The starting design was a 70-residue helical minibinder set against an E2 ubiquitin-conjugating enzyme.

Target: MSTPARRRLMRDFKRLQEDPPAGVSGAPSENNIMVWNAVIFGPEGTPFEDGTFKLVIEFSEEYPNKPPTVRFISKMFHPNVYADGSICLDILQNRWSPTYDVSSILTSIQSLLDEPNPNSPANSQAAQLYQENKREYEKRVSAIVEQSWNDS

Starting design: MSTYRERVLEIFEEIAEQWVRVYRRYFGLSEENERELRRKLEILAREIGERVDPEVARRFIRIIAEVFRQ

Here is the predicted structure of the unmutated complex.
């Protein structure tokens, strides 16, 4: 009944409760421990500040030997986030390590909001504005921050 | 109350409800577990409320009391 992946996810959940990272939260969905709902608050002092971004994380039974998939549900405008909300981040792909847990995944994504990676463009318009027109980039980000307050 | 403040309260309530459900399902809510979970929720409430303001943090405390009642 309980699998190694499911037992690991319960430990990840307990760790999130006992040592919560600032500005992130996550828990299994109501009826499926292999699918989590998460929230990332935009980092203070960045264009994303006060954003309330919802994510979905889907695990396989090979977790933690394979990374989960992570996708923003909230609308996002970021150089490393695709239009469908999926994320171009090396630790979710070829730099995955079984030592990473849900807490480290969420904090890494939060850090990515503050520090876009120019070598992994997933949204070319966002990447271009980030490098060439910071004022317009910040206007577009401010709009999605406000949208995050009204997402259902 | 602002749209942002309302959203933060809604999100905190959702988080608290999720945490209580996970505990009931997988860990049980003995008196000890309930006290521990309440304490963890109060820590989270202060962390999130400090990002917004003290009035939001006080409303979080009422939400915590409510989620354990049902």
């Amino acid at each position: 009944m309980s699998t190694p992946a499911r037992r690991r996810l319960m430990r990840d959940f307990k760790r999130l409760q006992e040592d919560p990272p600032a500005g992130v939260s996550g828990a299994p969905s109501e009826n499926n421990i292999m699918v989590w709902n998460a929230v990332i608050f935009g980092p203070e002092g960045t264009p994303f500040e006060d954003g309330t971004f919802k994510l979905v994380i889907e695990f396989s039974e090979e977790y933690p030997n394979k990374p989960p998939t992570v996708r923003f549900i909230s609308k996002m405008f970021h150089p490393n986030v695709y239009a469908d909300g999926s994320i171009c981040l090396d630790i979710l792909q070829n730099r995955w390590s079984p030592t990473y847990d849900v807490s480290s995944i969420l904090t890494s994504i939060q850090s990515l909001l503050d520090e876009p990676n120019p070598n992994s463009p997933a949204n070319s318009q966002a990447a271009q504005l980030y490098q060439e027109n910071k004022r317009e980039y910040e206007k577009r980000v401010s709009a999605i921050v406000e949208q995050s307050w009204n997402d259902s | 109350m602002s749209t942002y403040r309302e959203r933060v309260l809604e999100i905190f309530e959702e988080i608290a409800e999720q945490w209580v459900r996970v505990y009931r399902r997988y860990f049980g809510l003995s008196e000890e577990n309930e006290r521990e979970l309440r304490r963890k929720l109060e820590i989270l409430a202060r962390e999130i409320g400090e990002r917004v303001d003290p009035e939001v943090a006080r409303r979080f405390i009422r939400i915590i009391a409510e989620v354990f009642r049902q």

The binder's first helix ran from the target's Trp149, across the strand residues Thr52 and Val39, to a helical patch at Met10 and Phe13. Its second helix lay along the target's Gln17, Glu18, Ala22 and Phe41. All structures and outcomes here are computed predictions, untested by experiment. Each mutant was compared with the template, the best design up to that point.

## Mutant 1

V8E was predicted to be very harmful, leaving no reliable binding pose. The binder's Val8, in the first helix, had only grazed the target's Phe41. Placing a charge beside that aromatic ring probably cost more than the lost contact did.

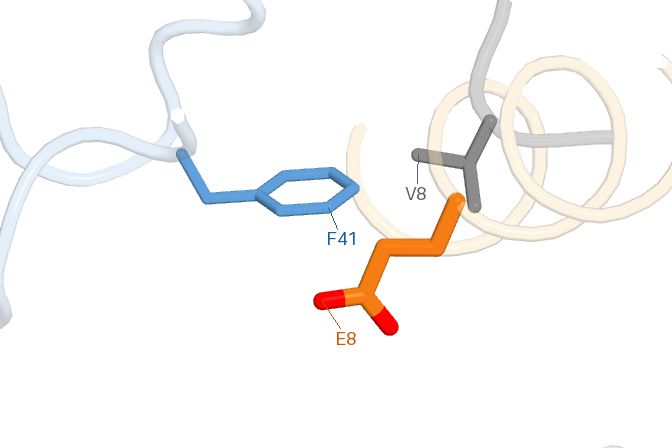
V8E near the target's Phe41, with the old side chain gray, the new one orange and target residues blue. The close-ups each come from a single predicted structure, whose polar contacts are dashed; the text counts only contacts that most of the models share.

## Mutant 2

V22D was also predicted to be severely harmful. The binder's Val22 had nestled against the target's Phe13 and Pro28, and with aspartate the complex could not be modelled confidently. This nonpolar site likely offered nothing to repay stripping water from a carboxylate.

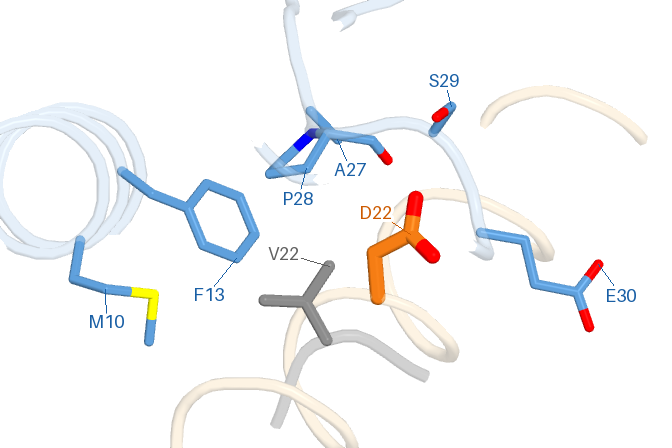
V22D with the target's Met10, Phe13 and Pro28.

## Mutant 3

Y4T with R51Q was predicted to be highly harmful, and no dependable pose emerged. The binder's Tyr4 had rested on the target's Asp50 and Trp149, while its Arg51 had lain on Phe41 and hydrogen-bonded to the Gly42 backbone. Both replacements were shorter, but their effects could not be separated.

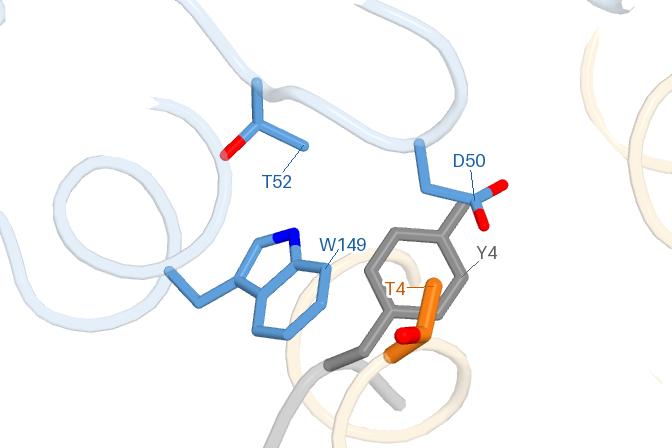
Y4T beside the target's Asp50, Thr52 and Trp149.

## Mutant 4

Together, W19S, V22Y and E47I were predicted to be very harmful. The binder's Trp19 and Val22 had shared the target's Phe13, and its Glu47 had bonded to the backbone of Ala22 and Gly23. No convincing pose remained. Shrinking one Phe13 partner while enlarging the other may have spoiled the fit.

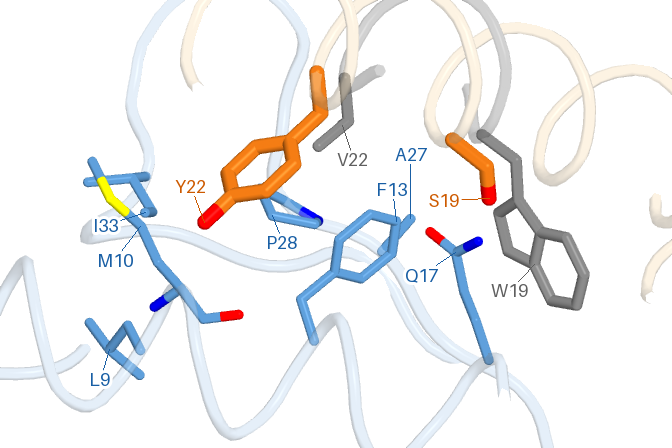
V22Y and W19S around the target's Phe13, Gln17 and Pro28.

## Mutant 5

I43K was predicted to be harmless, with no clear gain, so the template stayed. The binder's Ile43, in the second helix, had made no lasting contact. Lysine reached the target's Glu18 backbone and Pro20, but the binder's Glu47 lost its hold on Ala22, perhaps offsetting the benefit.

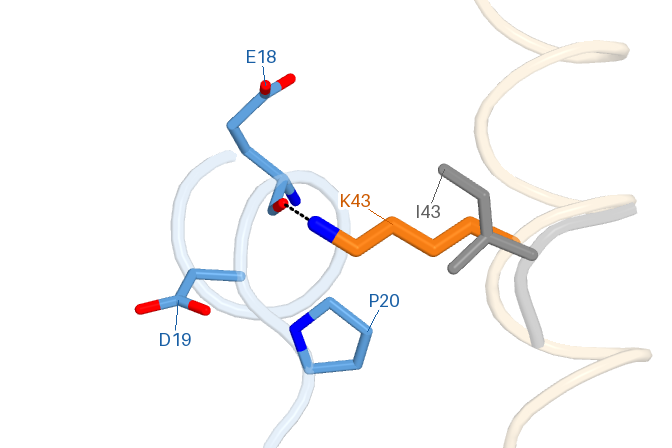
I43K with the target's Glu18, Asp19 and Pro20.

## Mutant 6

The combination of T3W, V8M and I15H was predicted to be strongly harmful, giving no trustworthy pose. The binder's Thr3 had brushed the target's Trp149 and Asn150, Val8 had skimmed Phe41, and Ile15 had sat on Ser25. Added bulk or a buried polar histidine could have been responsible.

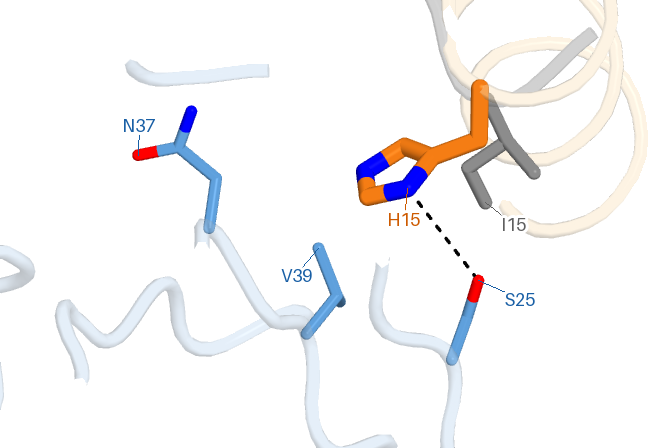
I15H over the target's Ser25, Asn37 and Val39.

## Mutant 7

E47Y was predicted to be harmless and was not kept. Tyrosine lay on the target's Ala22 and Gly23 without the glutamate's backbone hydrogen bonds, suggesting that those were replaceable. Nearby, the binder's Phe12 took over from Ile48 and Arg51 against the target's Phe41.

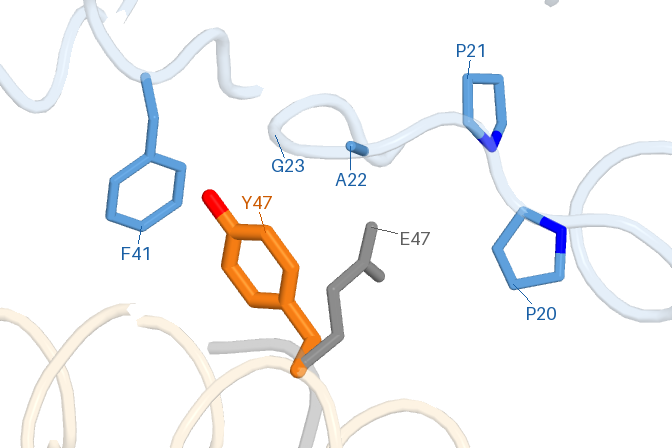
E47Y beside the target's Ala22, Gly23 and Phe41.

## Mutant 8

On its own, W19I was predicted to be harmful. Isoleucine still touched the target's Phe13 and Gln17, though presumably over less area than the broad indole ring. The binder's second helix also shifted its contacts, with Lys40 leaving the target's Gln17 and Arg51 leaving Phe41.

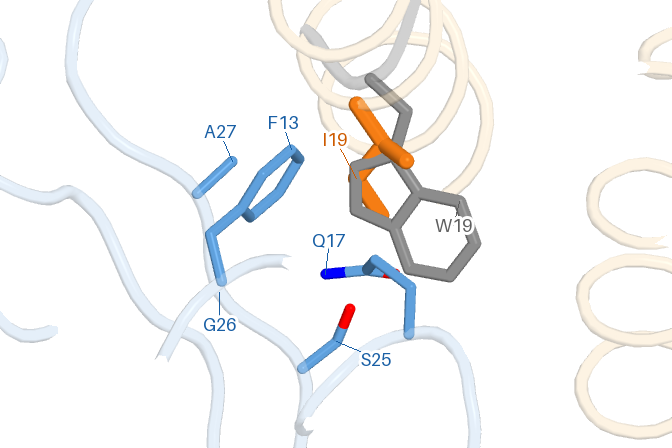
W19I with the target's Phe13, Gln17 and Gly26.

## Mutant 9

Y4M was likewise predicted to be harmful. Methionine kept the tyrosine's target partners, Asp50 and Trp149, but several second-helix contacts disappeared. A flat, rigid ring probably steadied this end of the binder better than a flexible chain.

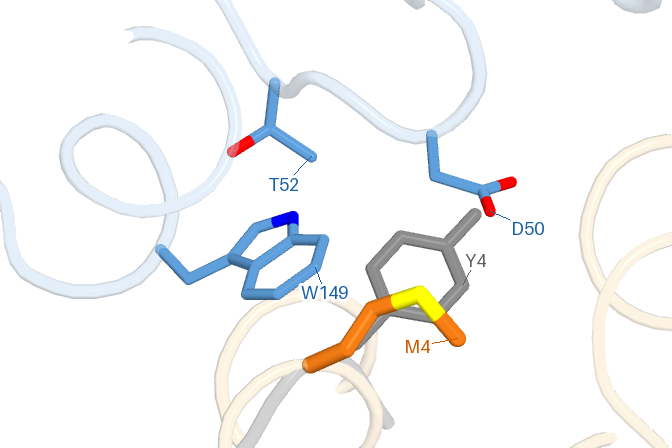
Y4M against the target's Asp50, Thr52 and Trp149.

## Mutant 10

As a set, V8I, F27Y and E47A were predicted to be harmless, leaving the template in place. The binder's Ile8 met the target's Phe41 more fully than valine had. Its Tyr27 kept Met10 and Phe13 but lost Lys14, and Ala47 gave up the Ala22 loop. Gains and losses may have cancelled.

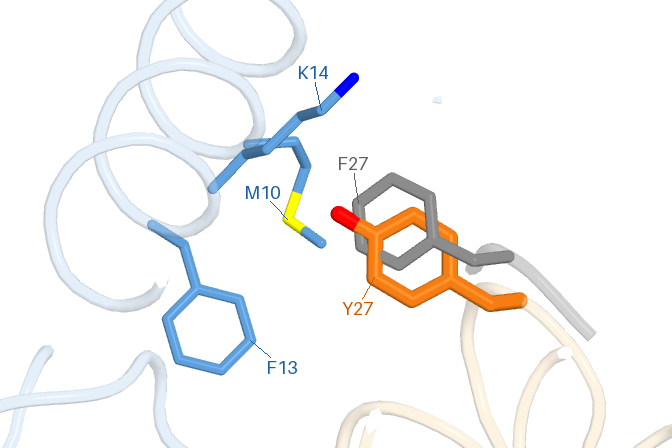
F27Y with the target's Met10, Phe13 and Lys14.

## Mutant 11

I48V with R51Q was predicted to be harmful. Both original binder residues had covered the target's Phe41, and neither shorter replacement held any target contact. The arginine's bond to the Gly42 backbone went too, so reach seemed to matter at this end of the second helix.

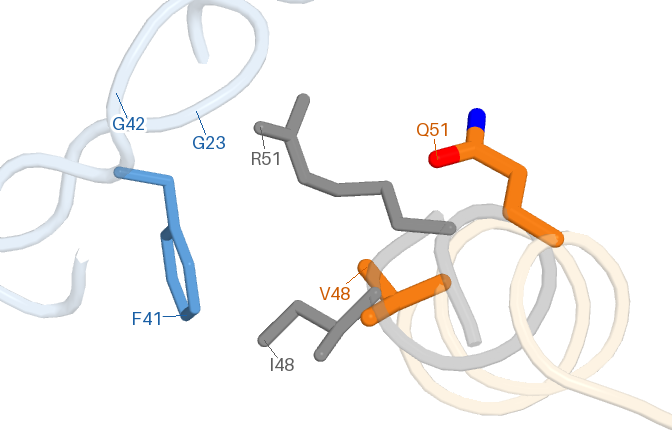
R51Q and I48V near the target's Gly23, Phe41 and Gly42.

## Mutant 12

S2K was predicted to be helpful and became the template. The binder's Ser2, in the N-terminal loop, had no stable partner, whereas Lys2 hydrogen-bonded through its backbone to the target's Asn150. That bond did not use the lysine side chain, although its charge may have suited the target's acidic C-terminal region.

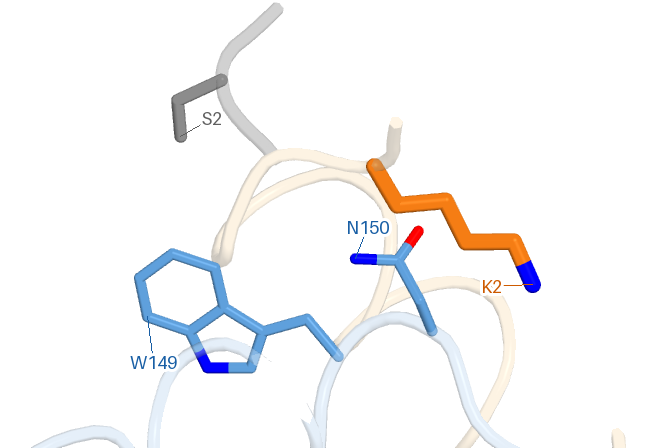
S2K near the target's Trp149 and Asn150, with the old binder laid onto the new pose.

## Mutant 13

E47V and E50A together were predicted to be helpful, and both were carried forward. Neither binder glutamate had a steady contact in this template. Val47 lightly touched the target's Pro20, Pro21 and Ala22, Ala50 stayed clear, and the binder's Trp19 gained a hydrogen bond to the target's Gly26 backbone. Removing unpaired negative charge may have helped, though neither change was tested alone.

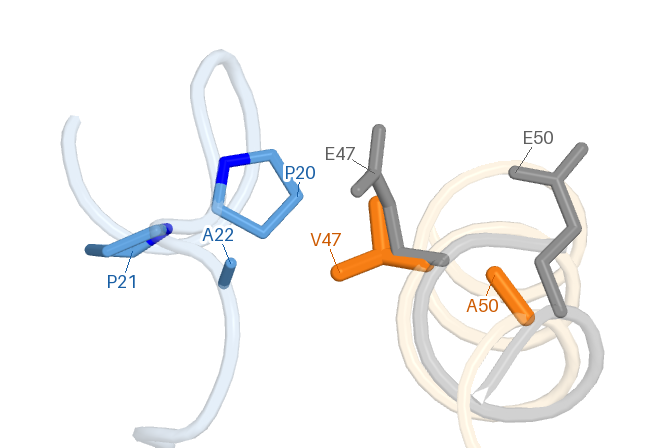
E47V and E50A by the target's Pro20, Pro21 and Ala22.

## Mutant 14

The trio Q18A, F27I and I64V was predicted to be harmless and was not adopted. The binder's Ala18 lost the glutamine's bond to the target's Pro28 backbone. Its Ile27 kept Met10 but released Phe13 and Lys14, and Arg21 lost its salt bridge to Glu30. These contacts appeared dispensable. Binder position 64, in the third helix, stayed off the interface.

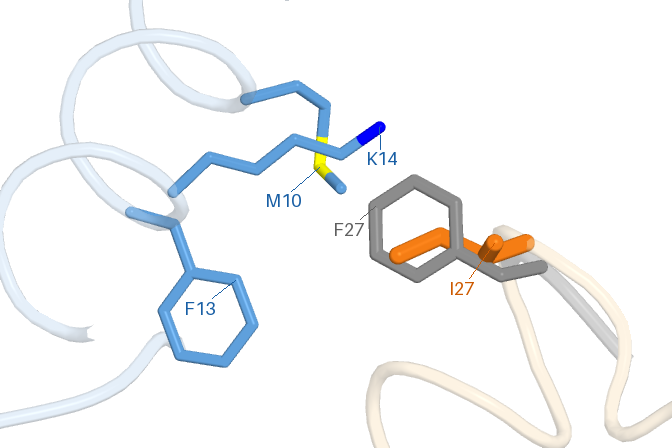
F27I beside the target's Met10, Phe13 and Lys14.

## Mutant 15

V22A, K40A and R51H were jointly predicted to be harmful. The binder's Ala22 still met the target's Phe13 and Pro28, but with a smaller side chain. Its Ala40 could not make the lysine's hydrogen bond to Gln17, and His51 abandoned Phe41 and Gly42. Any of these losses could have contributed.

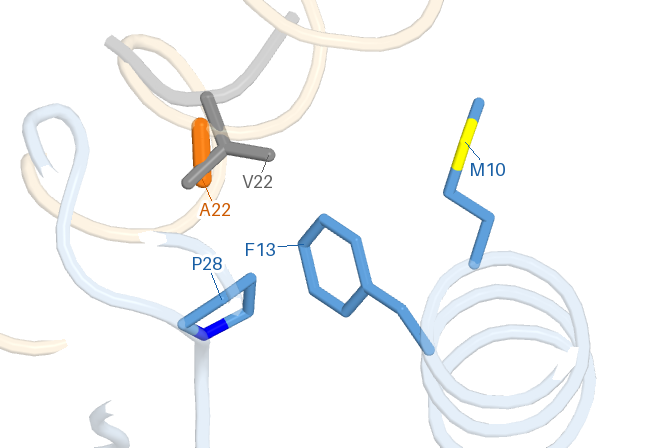
V22A with the target's Met10, Phe13 and Pro28.

## Mutant 16

K2H with Q18W was predicted to be harmless, and the template was unchanged. The binder's His2 still hydrogen-bonded to the target's Asn150. Its Trp18 traded the glutamine's Pro28 bond for broad packing on Gly26, Ala27 and Asn37 through Val39, while the salt bridge to the target's Glu30 was lost. The wider footprint brought no net gain.

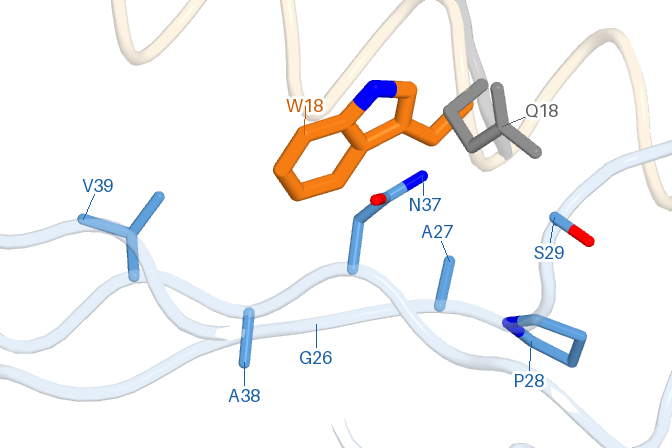
Q18W across the target's Gly26, Ala27, Asn37 and Val39.

## Mutant 17

Combined, I15L, F27I and I43K were predicted to be helpful and formed the new template. The binder's Leu15 settled on the target's Ser25 and Gly26, where isoleucine had only grazed Ser25. Its Ile27 again kept just Met10. Lys43 retained the contact with Pro20 and added a salt bridge and backbone hydrogen bond to the target's Glu18. I43K alone had been neutral in an earlier template, so no single change could be credited.

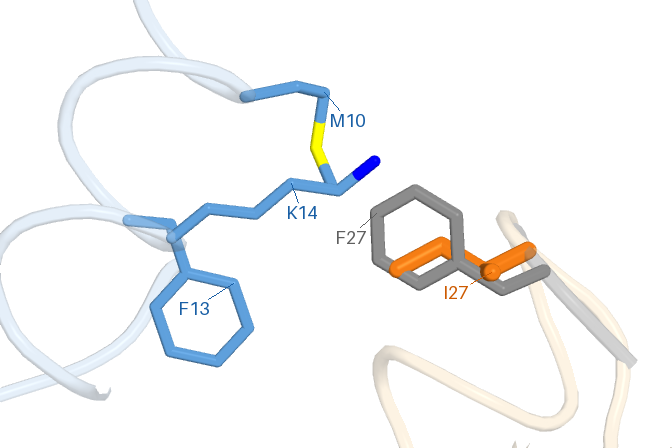
F27I against the target's Met10, Phe13 and Lys14.

## Mutant 18

M1I was predicted to be harmless and was not retained. The binder's terminal methionine had brushed the target's Glu146 and Asn150, and isoleucine brushed only Asn150, consistent with a peripheral position.

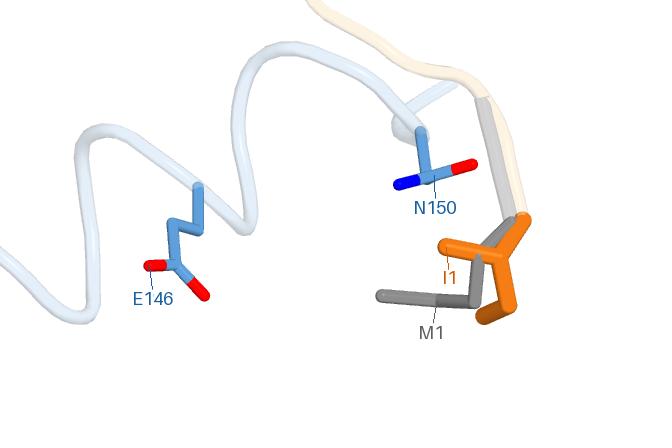
M1I near the target's Glu146 and Asn150.

## The final design

Mutant 17 was the best overall, carrying S2K, I15L, F27I, I43K, E47V and E50A. It was predicted to be far better than the start, with a confidently modelled interface.

Final design: MKTYRERVLEIFEELAEQWVRVYRRYIGLSEENERELRRKLEKLARVIGARVDPEVARRFIRIIAEVFRQ

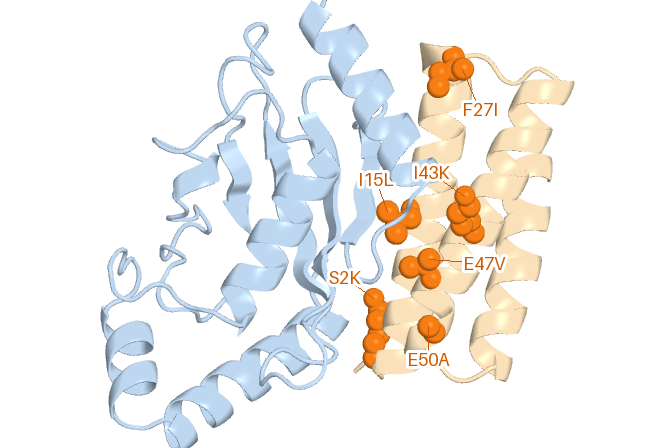
The final complex, with the target pale blue, the binder pale orange and side chains that differ from the start as orange spheres.

## What the target wants

The predictions favored large aromatics at two binder positions: Tyr4 against the target's Trp149, and Trp19 against Phe13 and Gln17. They also favored a compact nonpolar Val22 on the target's Phe13 and Pro28, and the reach of Ile48 and Arg51 over Phe41, although the last two were changed only in combinations. The binder's Arg7, Ile11 and Glu14 held the target's Asp151, Val39 and Lys54, respectively, but were never varied.

At the edges, the favored binder had Lys2 near the target's Asn150, Leu15 on Ser25, Lys43 beside Glu18, and uncharged residues at 47 and 50. Binder positions 1, 18, 27 and 47 tolerated variety. The predictions argued against acids at binder positions 8 and 22, replacing the rings at 4 and 19, and shortening the side chains that covered the target's Phe41.